The target is a HEAT repeat domain-containing protein from Gammaproteobacteria.

Target sequence: MPCGAVRALGDTDLGSAVDPVYTAYRDNDNELVRRSVVRVLRRLEEFPGAQDAMLEILEDRLNQADTQ

Starting antibody Fv, with heavy (HC) and light (LC) chains each numbered sequentially: VH: QVQLQQSGPGLVKPSGTLSLTCAVSGASSSSLLFLSWVRQSPGRGLEWIGGIALSGRTLYSPSLKSRVTMSVDQPKNQFSLHLTSVTAADTAVYYCARDLFGLDYWGQGTLVTVSS VL: DIQLTQSPSSLSVSVGDRVTITCRASQAVLFFLAWYQQKPGKAPKLLLYAADSLESGVPSRFSGSGSGTDFTLTISSLQPEDFATYYCQHSFTGYFFGGGTKVEIK

Backbone model:
Amino acid sequence: MPCGAVRALGDTDLGSAVDPVYTAYRDNDNELVRRSVVRVLRRLEEFPGAQDAMLEILEDRLNQADTQ
Amino acid sequence: QVQLQQSGPGLVKPSGTLSLTCAVSGASSSSLLFLSWVRQSPGRGLEWIGGIALSGRTLYSPSLKSRVTMSVDQPKNQFSLHLTSVTAADTAVYYCARDLFGLDYWGQGTLVTVSS
Amino acid sequence: DIQLTQSPSSLSVSVGDRVTITCRASQAVLFFLAWYQQKPGKAPKLLLYAADSLESGVPSRFSGSGSGTDFTLTISSLQPEDFATYYCQHSFTGYFFGGGTKVEIK
């Protein structure tokens, strides 16, 4: 999913945008896409799915700290 | 209009335990993703201590990990910091802050002095 | 641990000047970098997150750029209320702050 599609989903301000946006993060290691995802998840912070996704991103980085 | 209110003693004896509480008001618990504790001392700047998620999962600064614990009382939106075996080097202003890939709401700060 | 080095540690400037502050990470932190403003006696205030995303309510004269190891905070035209200390902070594999940059009136 390109950055533009991620931004467009975020602009809906709908909780239903969380799952496709977070899937783009998991399925793509492109920094521009991932930065767009973080921005959108933060914009959607009121939705529990977005909070869970942001926590999973944090936990993934914690696991990476042990490998460098 | 999220507000973070800190409480706890401002004076701790050497080798004692520093204990602080951060109460969150003006928001539901679902808007609290991760709460971090940060301290600031006059010559060392800002230092992240650790943080705790709503799930109770913690992440601690490597330099403090052996001495720090954090907990959450989720029904009360109340977060606690404990730092054991304190020395004069732990004298600082302590802050709690909400963390959403950036510390966007901060408590008022608590000066904690470690002194006999 | 990934260290952050801010430059300069202080600068003397006039109202209206363009201000540039840099933050260099010892290893790549991708885009997980934030900028804060702190005035004496107050908690830091978030300015930017994700390297270049402006926090709500922050004036548009503040901007951020960079990725990986090299990051910049820019104030396009300094205002009197912008005299403060600025900190960068990464949240990639831990949380670390830069040493700060004090922006003072010339």

Every structure and every shift in binding described here is computed rather than measured.

Placed together in the starting antibody, our first parent, LC Ala51Ser, Ser53Gly and Ser91Arg shift predicted binding unfavorably. LC Ser51 gains a hydrogen bond to target Arg35, but LC Gly53 has no hydroxyl to keep the one to target Arg39. LC Arg91 loses the serine's backbone hydrogen bond to target Arg61 and finds no stable partner. The losses may outweigh the gain, so we keep the parent.

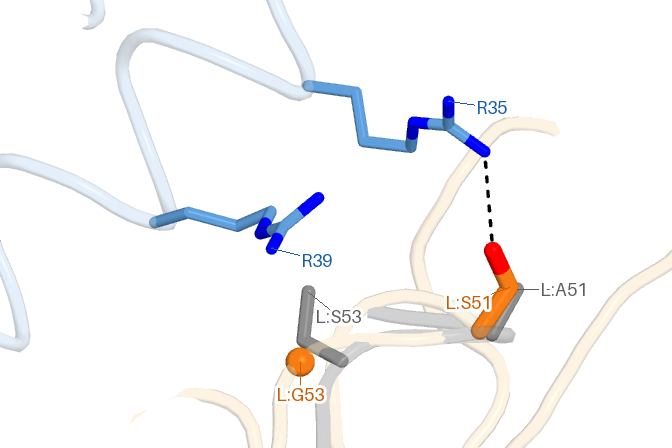
LC Ser53Gly and Ala51Ser near target Arg35 and Arg39, with old side chains gray, new ones orange and target residues blue. Only one of the repeated predictions is pictured each time, with dashes for its possible hydrogen bonds; the text goes by what most predictions agree on, which may be fewer bonds.

For HC Asp104Asn, the predicted effect on binding is neutral. Removing this CDR-H3 charge breaks a salt bridge to target Arg42, and HC Leu33 also slips off target Met54 and Leu55. The bridge may be dispensable because LC Glu55 pairs with the same arginine. The parent stays.

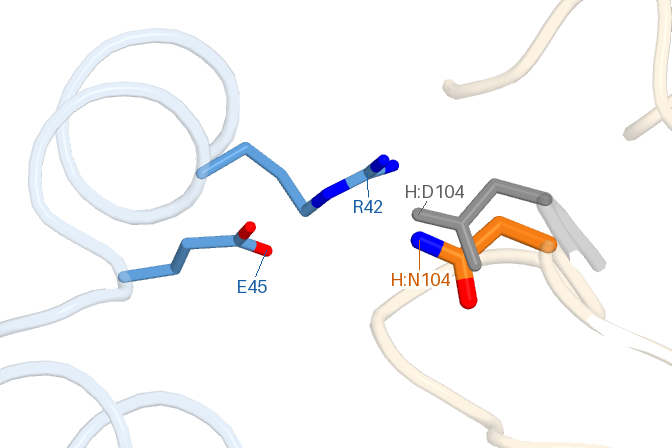
HC Asp104Asn beside target Arg42 and Glu45.

When HC Phe101Leu, LC Phe92Tyr and LC Thr93Ser are introduced, modelled binding holds steady. HC Leu101 keeps the phenylalanine's hydrophobic contacts with target Val38, Met54 and Ile57 and adds Leu58. LC Tyr92 still lies against target Arg61, while LC Ser93 loosens from target Ala65. HC Leu33 again leaves target Met54 and Leu55. The set is not carried forward.

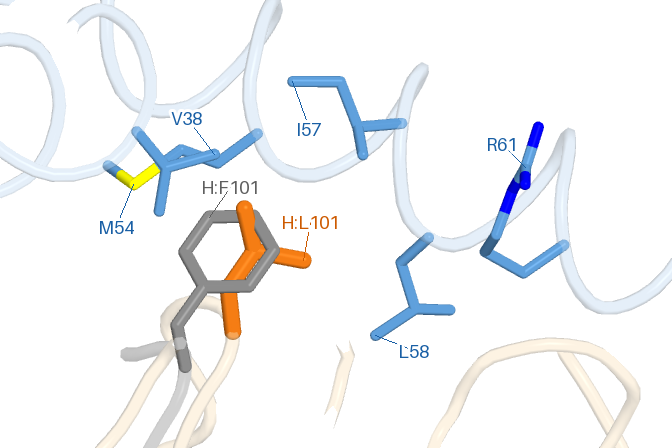
HC Phe101Leu among target Val38, Met54, Ile57, Leu58 and Arg61.

In simulations of the complex, the HC Leu33Asp variant is predicted to bind less favorably than the parent. This CDR-H1 leucine covers target Gln51, Met54 and Leu55, whereas aspartate keeps only Gln51. The previous two designs lose the same contacts without penalty, so the likelier cost is a charge beside a nonpolar surface. We discard the change.

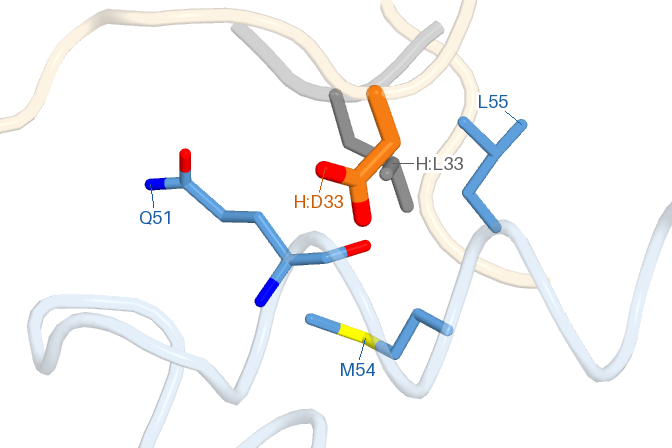
HC Leu33Asp next to target Gln51, Met54 and Leu55.

Together, HC Arg57Lys, LC Asp52Ser and LC Phe92Tyr leave predicted binding where it was. HC Lys57 drops the arginine's salt bridge to target Glu59, LC Ser52 cannot form the aspartate's bridges to target Arg35 and Arg39, and LC Ser53 loses its hydrogen bond to that Arg39. LC Tyr92 stays against target Arg61. Exposed ion pairs often contribute little because water competes for them, which may explain the tolerance. The parent is retained.

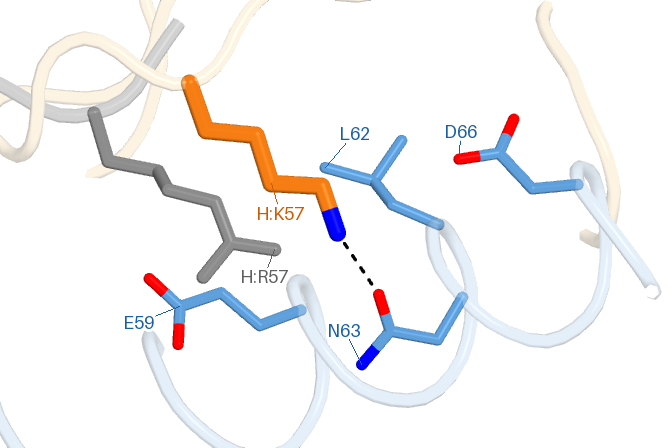
HC Arg57Lys near target Glu59, Leu62, Asn63 and Asp66.

The computed effect of HC Ser55Leu on binding is neutral. Neither residue at this CDR-H2 position makes lasting contact with the target, so the extra hydrophobic surface probably has nothing to cover. HC Ser30 gains a hydrogen bond to target Gln51, but the change is not kept.

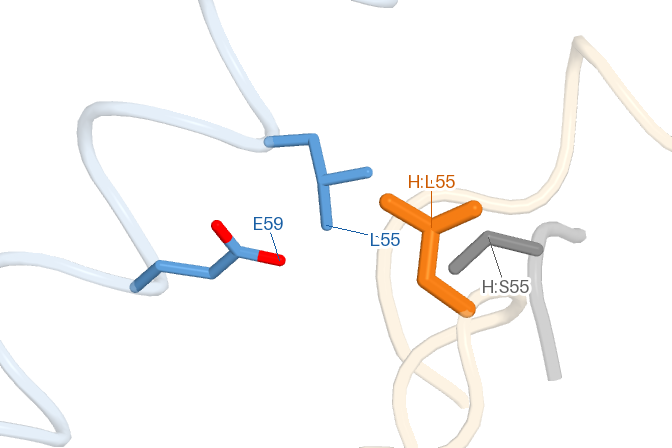
HC Ser55Leu with target Leu55 and Glu59.

With HC Leu59Arg in the parent, predicted binding holds steady. The arginine preserves the leucine's contact with target Leu62, reaches Ala65 and forms a salt bridge with Asp66. The cost of pulling charges out of water may cancel these gains, and the parent stands.

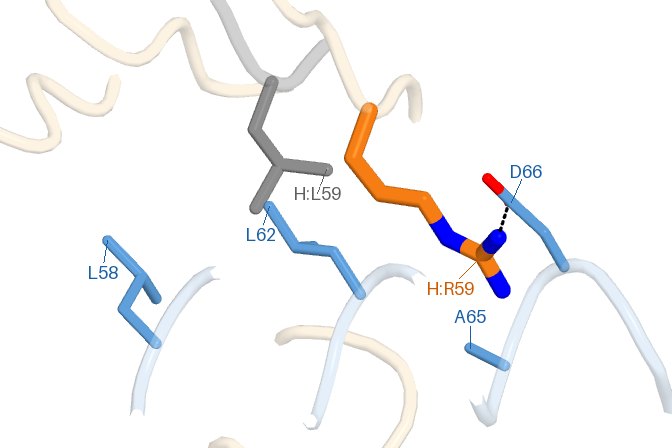
HC Leu59Arg with target Leu58, Leu62, Ala65 and Asp66.

The variant carrying HC Phe101Leu, LC Leu30Ser and LC Thr93Ser is predicted to bind more favorably than the parent. HC Leu101 again adds target Leu58, LC Ser93 only grazes the target, and LC Tyr95 picks up target Leu62. In CDR-L1, LC Ser30 hydrogen-bonds to target Glu31, which the leucine merely leaned on. A hydroxyl suits a carboxylate, and the other two changes appeared earlier in a neutral design, so this serine is a plausible contributor, though it is not tested alone. This design becomes the parent.

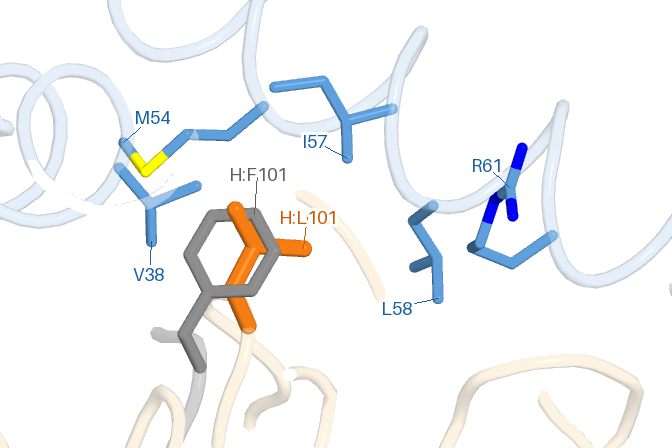
HC Phe101Leu with target Val38, Met54, Ile57, Leu58 and Arg61.

Placed in the new parent, HC Leu35Ile, HC Ala53Leu and LC Phe92Tyr leave modelled binding level. HC position 35 stays clear of the target, while HC Leu53 reaches target Leu55, Glu59 and Leu62. LC Tyr92 adds a backbone hydrogen bond to target Arg61. However, HC Arg57 trades target Glu59 for Leu62, Asn63 and Asp66, and LC Phe32 loses target Ile57. Contacts seem mainly redistributed, and we keep none of the changes.

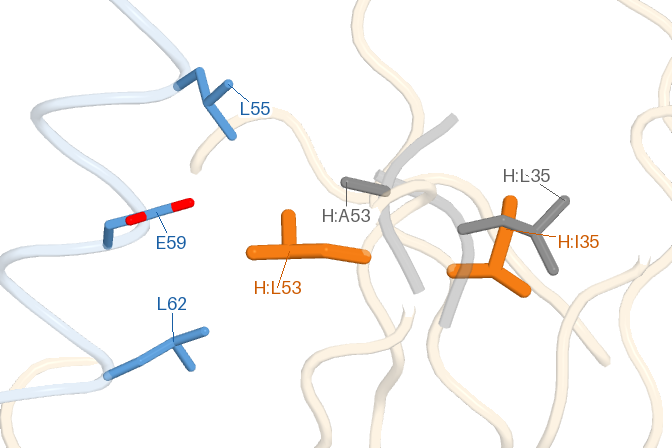
HC Ala53Leu and Leu35Ile with target Leu55, Glu59 and Leu62.

For LC Phe32Glu, the predicted effect on binding is strongly unfavorable. The CDR-L1 ring rests against target Ile57 and Arg61. Glutamate forms a salt bridge with the arginine but abandons the isoleucine. An ion pair appears to be a poor substitute for aromatic packing here, so the phenylalanine stays.

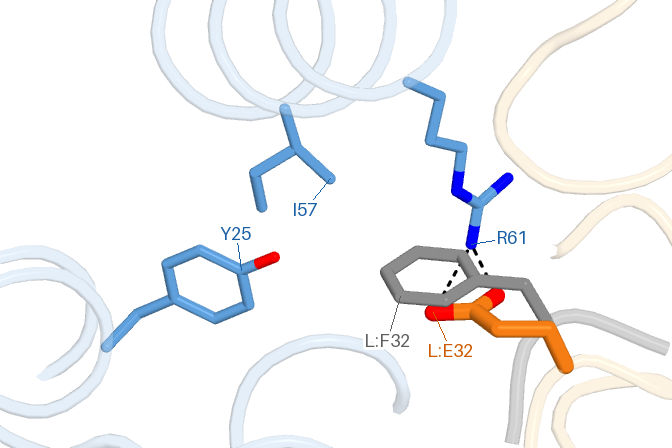
LC Phe32Glu near target Tyr25, Ile57 and Arg61.

When HC Asp99Glu is introduced, predicted binding improves. Longer by a methylene, this CDR-H3 side chain now settles against target Leu58, which aspartate hardly reached. Neighbors adjust: HC Leu59 gains target Glu59, HC Leu100 gains target Gln51, and LC Phe92 makes a backbone hydrogen bond to target Arg61. HC Leu33, HC Phe34 and LC Tyr95 let go of target Gln51, Leu58 and Leu62, respectively. With charge unchanged, the benefit probably comes from reach and repacking. This design is the new parent.

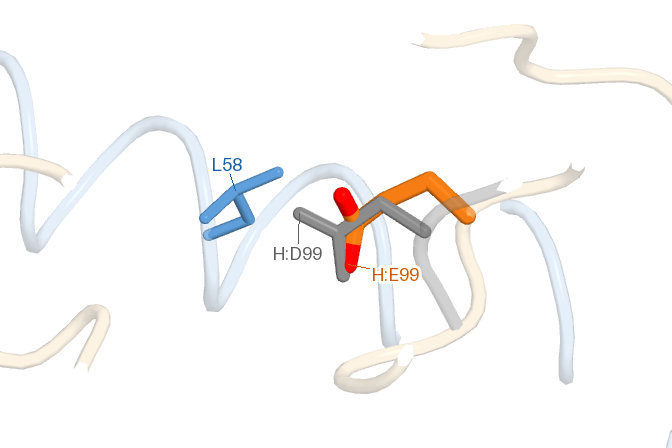
HC Asp99Glu beside target Leu58.

In simulations, the HC Leu100Phe variant is predicted to bind far less favorably than the parent. The ring keeps the backbone hydrogen bond to target Arg42 and contacts with Arg42, Glu45 and Met54, but loses Gln51. HC Leu101 also leaves target Leu58, and LC Phe92 loses its hydrogen bond to target Arg61. The bulkier side chain may disturb how CDR-H3 sits, so we retain leucine.

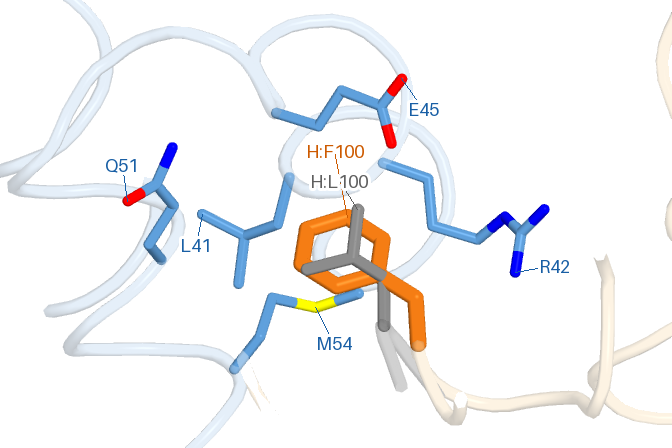
HC Leu100Phe among target Leu41, Arg42, Glu45, Gln51 and Met54.

Combined in the parent, HC Ala53Leu, HC Asp104Gln and LC Phe92Ser shift predicted binding sharply for the worse. The antibody moves on the target. HC Leu53 meets target Glu59 and Leu62, HC Gln104 lacks the bridge to target Arg42, and LC Ser92 loses both packing and hydrogen bonding with target Arg61. Earlier designs tolerate HC Leu53 and an uncharged HC position 104, which casts suspicion on the missing ring without isolating it. The parent stays.

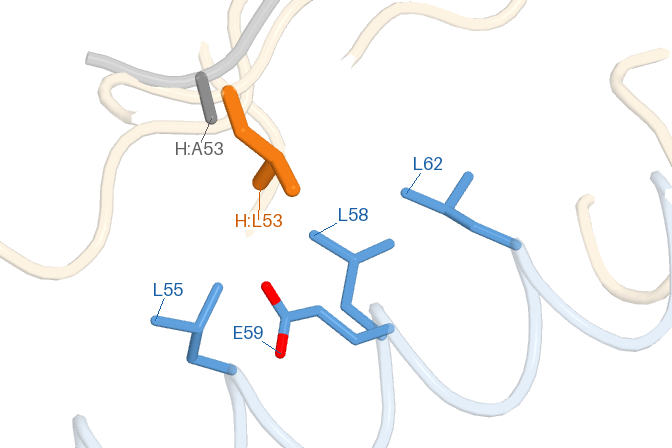
HC Ala53Leu with target Leu55, Leu58, Glu59 and Leu62, the old binder laid onto the new pose.

For HC Leu101Gly with LC Ser30Thr and LC Phe31Leu, the computed effect on binding is highly unfavorable. Glycine leaves no side chain to cover target Val38, Met54, Ile57 and Leu58. LC Thr30 loses the hydrogen bond to target Glu31, and LC Leu31 keeps target Arg34 but exchanges Arg35 and Val38 for Tyr25. The binding position shifts too. Lost hydrophobic packing is a likely cause, though the changes cannot be separated. We discard them all.

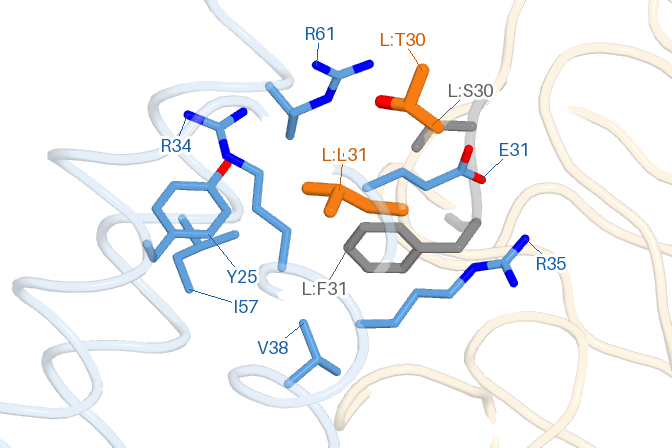
LC Phe31Leu and Ser30Thr near target Tyr25, Glu31, Arg34, Arg35 and Val38.

When HC Leu100Tyr, LC Ser30Thr and LC Phe31Leu are introduced, modelled binding declines steeply. Like phenylalanine, HC Tyr100 keeps its backbone hydrogen bond but loses target Gln51. LC Thr30 touches target Glu31 without hydrogen bonding, and LC Leu31 swaps target Val38 for Tyr25. The antibody is displaced, and HC Glu99 leaves target Leu58. This fits a poor tolerance for rings at HC position 100, although the LC changes may share the blame. The parent is kept.

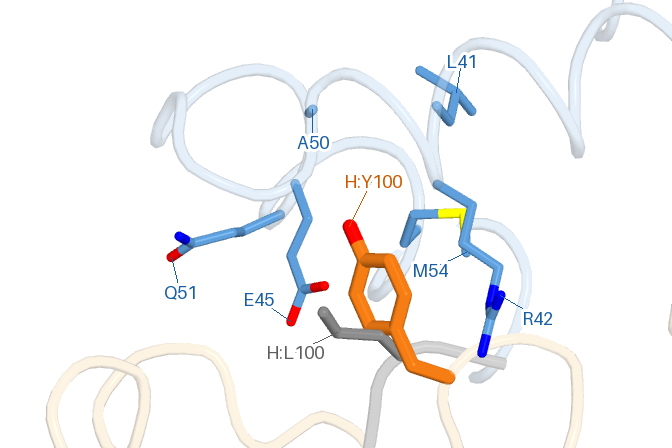
HC Leu100Tyr among target Arg42, Glu45, Gln51 and Met54.

The best design overall carries HC Asp99Glu, HC Phe101Leu, LC Leu30Ser and LC Thr93Ser. It is predicted to bind far more favorably than the starting antibody, with a confidently modelled interface.

Its sequence: VH: QVQLQQSGPGLVKPSGTLSLTCAVSGASSSSLLFLSWVRQSPGRGLEWIGGIALSGRTLYSPSLKSRVTMSVDQPKNQFSLHLTSVTAADTAVYYCARELLGLDYWGQGTLVTVSS VL: DIQLTQSPSSLSVSVGDRVTITCRASQAVSFFLAWYQQKPGKAPKLLLYAADSLESGVPSRFSGSGSGTDFTLTISSLQPEDFATYYCQHSFSGYFFGGGTKVEIK

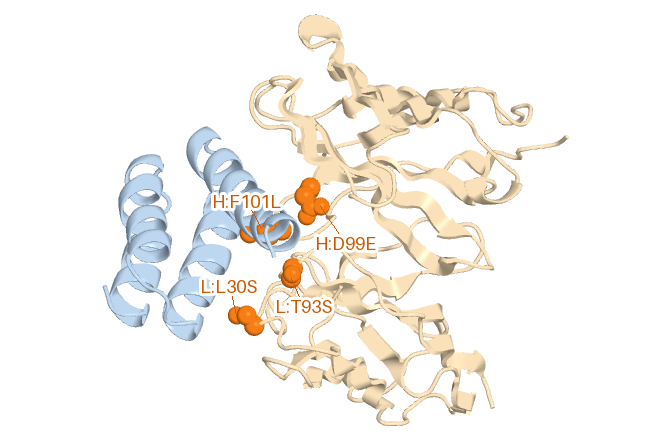
The final complex, with the target pale blue, the binder pale orange and side chains that differ from the start as orange spheres.

For this target, the predictions favor close nonpolar packing on the helical surface formed by its Val38, Met54, Ile57 and Leu58. CDR-H3 supplies much of it, with leucine preferred at HC 100, leucine or phenylalanine at HC 101, and glutamate rather than aspartate at HC 99. They favor phenylalanine at LC 32 against target Ile57 and Arg61. With less certainty, since these changes come in groups, they favor aromatic rings at LC 31 and LC 92 along the target's arginines, and serine at LC 30 facing target Glu31.

Salt bridges from HC Arg57, HC Asp104 and LC Asp52 appear more negotiable, and adding one from HC 59 brings no predicted gain. The models argue against acidic residues at HC 33 and LC 32, rings at HC 100, and probably very small side chains at HC 101 or LC 92.